The target is a bacterial BolA-like protein.

Target sequence: MSLYSEIIDSLNKSIDPENIFLENESAMHNVPPDSETHFKLVIVADDFIGMSKLNRHKVIYKTLSEIMKKIHALSIQAFTKDEYKSNPIILNSPDCSKKHP

Starting binder sequence: GPPRLKRLNLYLFESEDALDPADADGVLTIRFDPATERATARLEVDGDPVPFDRPLTLDEVYAIARSMRSEFYVAEKLEYEQ

The predicted pose of the binder on its target:
Amino acid sequence: MSLYSEIIDSLNKSIDPENIFLENESAMHNVPPDSETHFKLVIVADDFIGMSKLNRHKVIYKTLSEIMKKIHALSIQAFTKDEYKSNPIILNSPDCSKKHP
Amino acid sequence: GPPRLKRLNLYLFESEDALDPADADGVLTIRFDPATERATARLEVDGDPVPFDRPLTLDEVYAIARSMRSEFYVAEKLEYEQ
């Protein structure tokens, strides 16, 4: 099973998400072809209501604790449904895209 | 010559206005071991640790730090060997 699939499965089991968007960004880094080392996650769930941004990160890192041993980096944007409706443009990965002007 | 870096603290903030380390929303502490060229990292949010607790290569440390800088505002503090 790919790390991509493991991340999705683990998040669905522990968090009741409305949406998950996961991108393998490894090709933007100096890594071998077909690597699964760098991921961008956008997750939408009302489990995050009342949580600070850092506490949402904490929950996700704990959910993915075994996967975090196998990857180099995970970038996280975690929203409630209301937050996501207010700013859908955040789904893009602007930091990685802006390194290629 | 310059002293060797022993520890790096990344103070994490959710807003730009809160860059005083005493007001940080979280702290990533990285301890370097120059003998092995490895580090350990520990993230604390509200005093609770997060499972980053494994030996890391310097490349892994840099990737974690870049990920934190992409999502938060960061103030750095460095501690050097005496």

All structures and effects on binding here are computed predictions, untested by experiment.

Q: How does the binder edit E71→H compare with the starting design in affinity for the target?

A: It is predicted to fall short. The edit replaces an acid in helix 1 with an imidazole ring. Neither version settles into a reliable position on the target, so contacts cannot explain the difference. The start remains the running best.

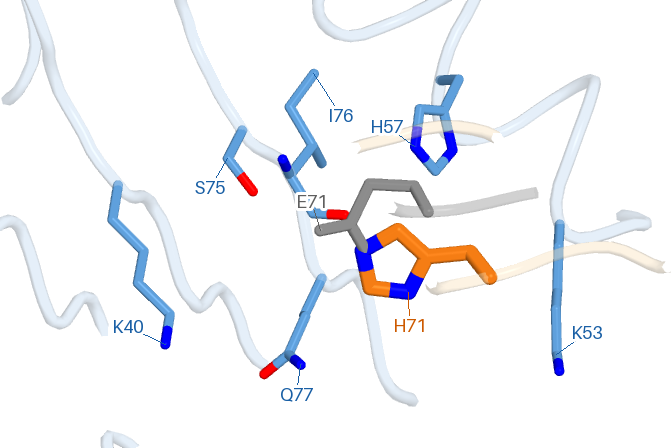
E71→H near target K53, H57 and Q77, with the old side chain gray, the new one orange and target residues blue. Only one of the repeated predictions is pictured each time, with dashes for its possible hydrogen bonds; a bond that most other predictions lack is treated as absent in the text.

Q: Rank A63→Y against the running best: which binds more strongly?

A: The variant is predicted to be stronger and becomes the running best. The binder now adopts a defined pose. From helix 1, its tyrosine hydrogen-bonds to target E25 and the backbone of target F39, and rests against target H29, H38, A73, S75 and P94. A broad ring with a polar tip probably supplies an anchor that alanine's methyl group cannot.

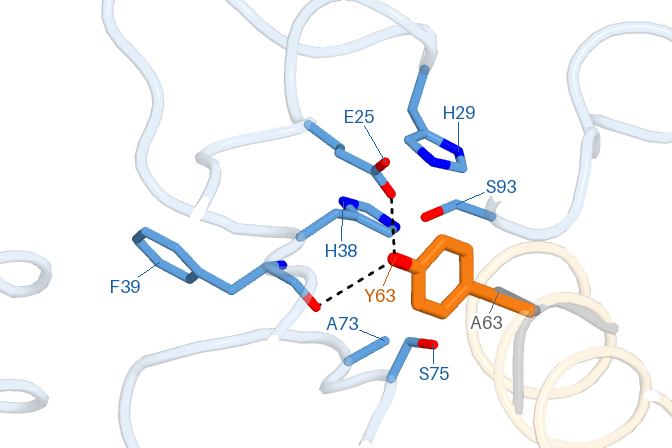
A63→Y among target E25, H29, H38, F39, A73 and S75.

Q: Could I64→L weaken the interaction?

A: Unlikely; predicted binding stays similar. In helix 1, isoleucine grazes target H72 and A73, while leucine grazes target Y61. Trading one marginal contact for another seems to matter little, and the binder keeps I64.

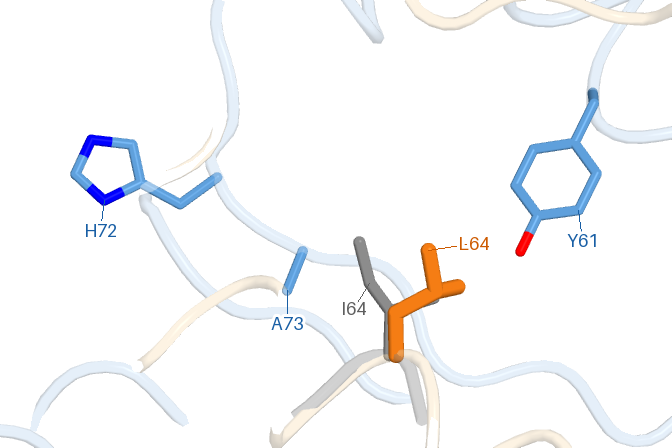
I64→L with target Y61, H72 and A73.

Q: How does a variant with L12→Y and D25→Y compare with the running best?

A: Its predicted affinity falls far short, and both edits are dropped. Binder L12 in strand 1 lies against target L54, which binder D25 in strand 2 only brushes. With two tyrosines, the pose becomes uncertain. Crowding is plausible, but neither edit can be blamed alone.

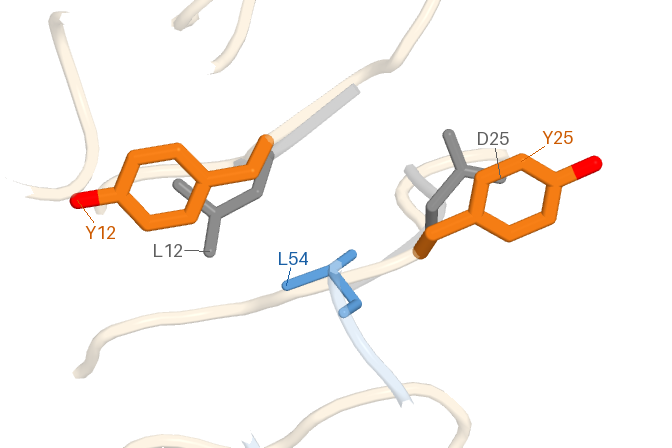
L12→Y and D25→Y around target L54.

Q: Which binds more strongly, E60→M or the running best?

A: Neither; they are predicted to be equivalent, so the binder keeps E60. This helix 1 glutamate touches target H72 and hydrogen-bonds to it. Methionine keeps the contact without the bond, while a new hydrogen bond from binder E71 to target Q77 may compensate.

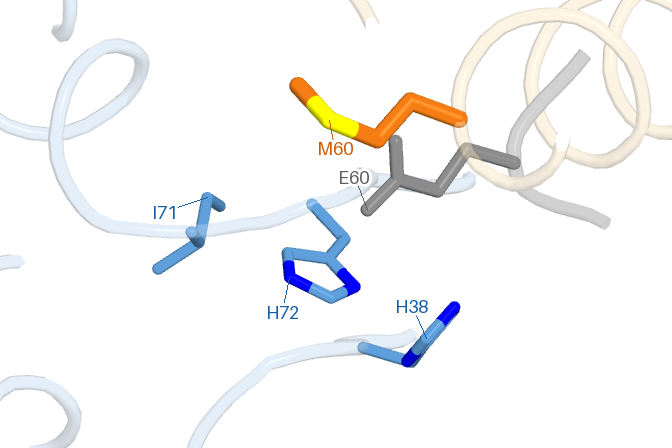
E60→M beside target H38, I71 and H72.

Q: Could E14→Y weaken the interaction?

A: Yes, predicted binding weakens greatly, and the edit is discarded. From a binder loop, E14 leans on target K53 and hydrogen-bonds to the backbone of target K53 and L54. Tyrosine leaves no dependable pose, probably because it cannot replace a carboxylate as an acceptor for backbone NH groups.

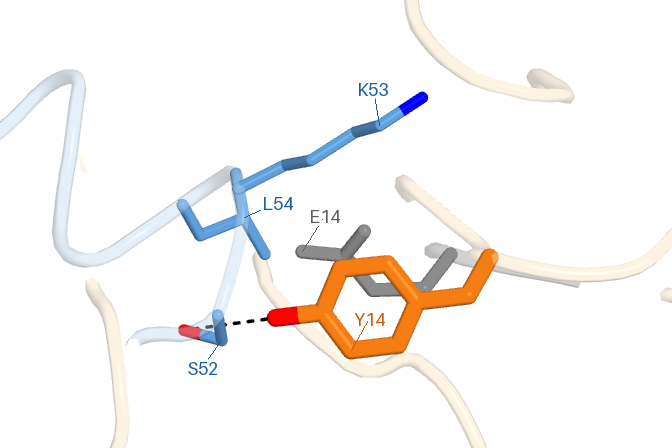
E14→Y beside target S52, K53 and L54.

Q: How do D48→Y and Y63→N together compare with the running best?

A: They fall short in predicted affinity and are not kept. The first removes a salt bridge from binder strand 4 to target K58, and the second removes the ring lying against target H29 and H38. Either loss could explain why the variant has no clear placement.

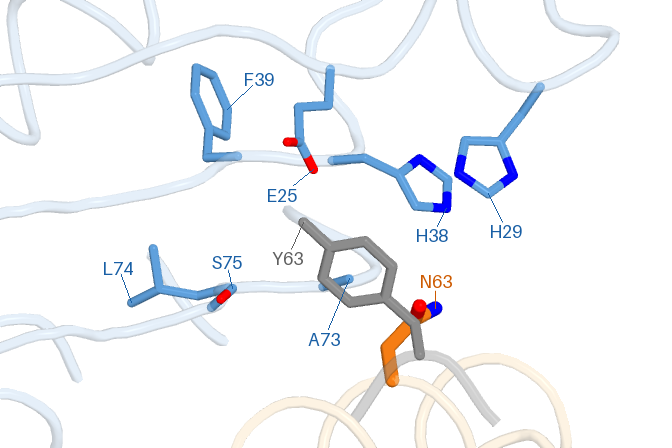
Y63→N among target E25, H29, H38 and F39.

Q: Rank E60→L against the running best: which binds more strongly?

A: The running best does in the prediction, and it stays. Leucine cannot form glutamate's hydrogen bond to target H72, and the pose becomes unreliable. Since methionine gives up that bond without penalty, leucine's branched shape may be the problem.

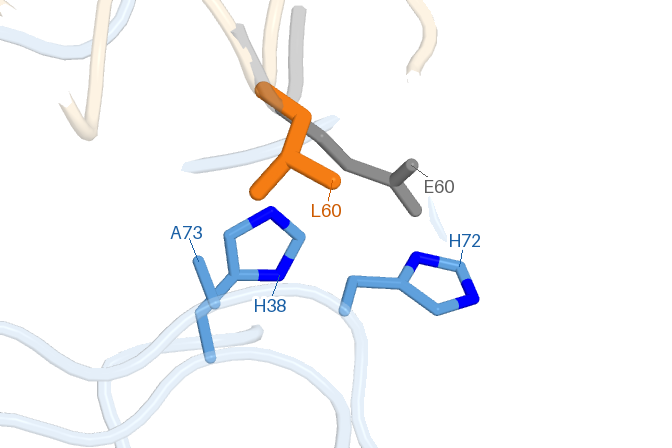
E60→L near target H38, H72 and A73.

Q: Could R66→I with E71→Y weaken the interaction?

A: Yes, a large loss is predicted, and neither helix edit is kept. Binder R66 only skims target P94 and D95, whereas binder E71 sits against target H57 and Q77 and hydrogen-bonds through its backbone to target K53. The variant has no settled pose. Disturbing the better-connected position seems the likelier cause, though the edits are not separated.

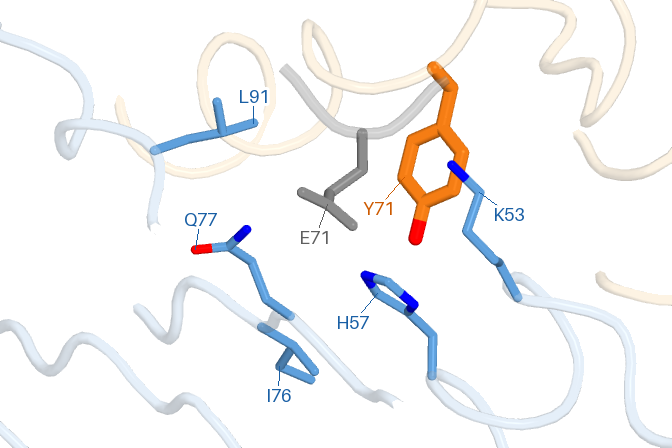
E71→Y near target K53, H57 and Q77.

Q: How does E60→D compare with the running best in affinity?

A: It is predicted to outperform it by a wide margin and is carried forward. Aspartate keeps the contact and hydrogen bond with target H72 and adds a hydrogen bond to target H38. Binder D59 also meets target H29, and binder E71 bonds to target Q77. The shorter acid probably fits the two histidines better.

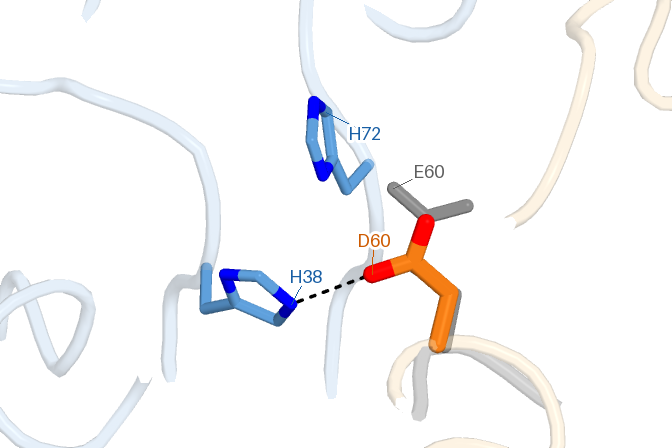
E60→D with target H38 and H72.

Q: Which binds more strongly, D53→P or the running best?

A: The variant is predicted to be stronger and takes over. In this binder loop, aspartate hardly reaches target K69, while proline nestles against target M68 and K69. Its nonpolar ring may also steady the loop, and these gains apparently outweigh a lost contact between binder V50 and target K62.

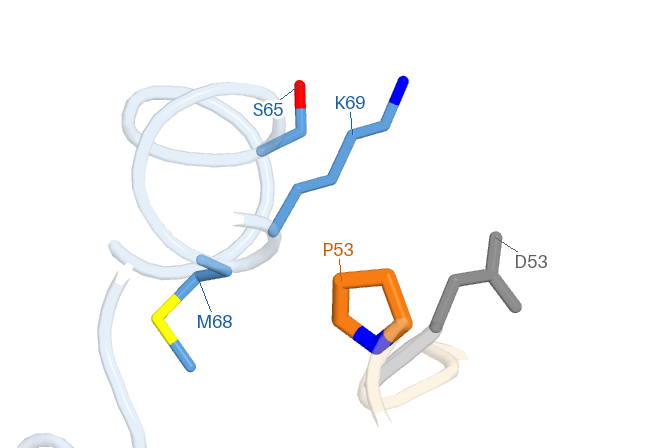
D53→P near target S65, M68 and K69.

Q: Could F52→M weaken the interaction?

A: Yes, weaker binding is predicted, so the binder keeps F52. This loop phenylalanine contacts target Y61 and M68, but methionine reaches only Y61. Binder P53 also loses target K69, and binder R54 loses hydrogen bonds to target H72 and the I71 backbone. New contacts from binder E14, V45 and P51 apparently cannot compensate, suggesting that the ring positions the whole loop.

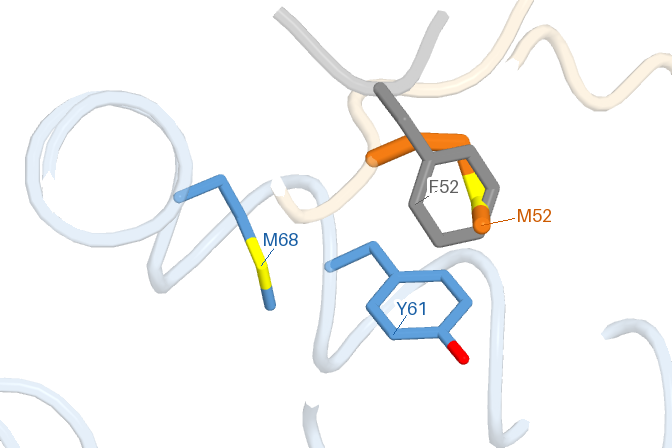
F52→M beside target Y61 and M68.

Q: How does D20→E compare with the running best?

A: It matches it closely in predicted affinity and is not adopted. Neither acid makes lasting contact with the target from this binder loop.

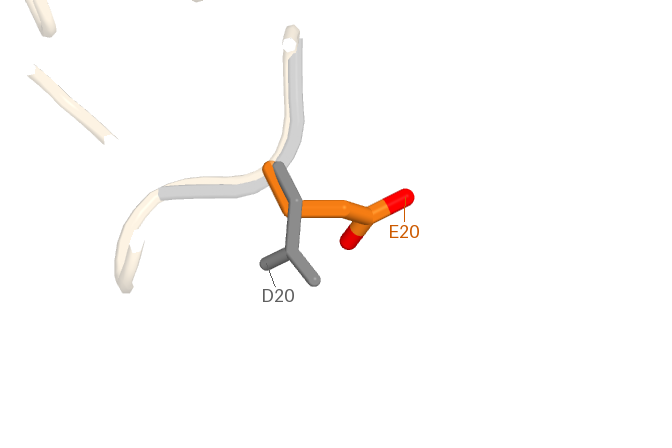
D20→E, with no target residue close enough to show.

Q: Rank P53→E with D60→T against the running best: which binds more strongly?

A: The running best is predicted to be far stronger and stays. Glutamate gives up proline's contacts with target M68 and K69. Threonine still touches target H72 but bonds to neither it nor H38. Binder R54 shifts its hydrogen bond to the backbone of target H72, and binder I64 loses target A73. Both edits may contribute.

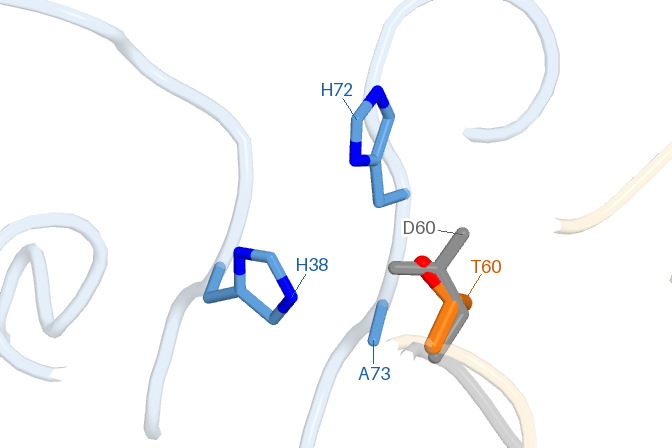
D60→T near target H38, H72 and A73.

Q: Could I30→A with S70→R weaken the interaction?

A: Unlikely; they are predicted to strengthen it, and both are kept. Binder position 30, in strand 2, has no persistent target contact either way. Nor does binder S70 in helix 1, but arginine hydrogen-bonds to target S75 and lies along target Q77, despite the like charge of target K40 nearby. Binder V45, Y63 and M68 gain contacts with target K58, L74 and H57, respectively. Arginine's reach is a plausible explanation, but its effect is not isolated.

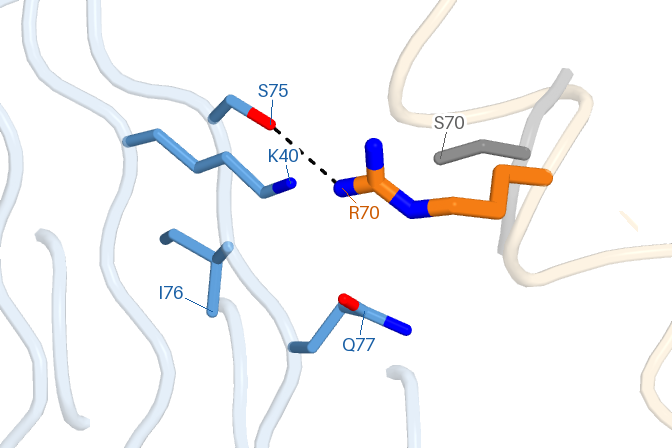
S70→R near target K40, S75 and Q77.

Q: How does Y63→E compare with the running best in affinity?

A: It is predicted to fall short, so the binder keeps Y63. Glutamate loses tyrosine's hydrogen bonds, retains packing only with target H29, and puts a negative charge near target E25. Binder S67 also loses its hydrogen bonds to target S75 and the I76 backbone. Repulsion and lost packing probably both matter.

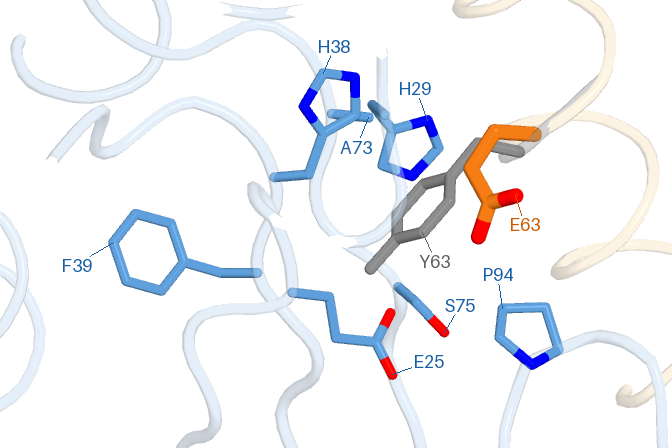
Y63→E among target E25, H29, H38 and S75.

The best design overall carries I30→A, D53→P, E60→D, A63→Y and S70→R. It is predicted to bind far more strongly than the start, with a well-defined interface.

Final binder sequence: GPPRLKRLNLYLFESEDALDPADADGVLTARFDPATERATARLEVDGDPVPFPRPLTLDDVYYIARSMRREFYVAEKLEYEQ

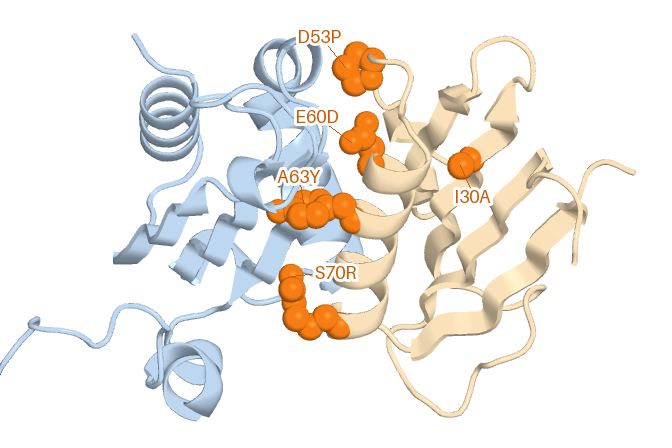
The final complex, with the target pale blue, the binder pale orange and side chains that differ from the start as orange spheres.

Along the binder's helix, the predictions favor tyrosine at 63, spanning target E25, H29, H38 and S75, and a short acid at 60 beside target H38 and H72. Binder S67, E71 and possibly R70 add useful polar contacts around target S75 and Q77. In the binder's loops, they favor an aromatic ring at 52 and proline at 53 against target Y61, M68 and K69, and a carboxylate at 14 for the backbone of target K53 and L54. Binder L12 against target L54 and the salt bridge from binder D48 to target K58 also look worth preserving, though neither is tested alone.

The predictions disfavor a small or acidic residue at binder position 63, leucine at 60, methionine at 52, tyrosine at 14 and, less certainly, rings at 71.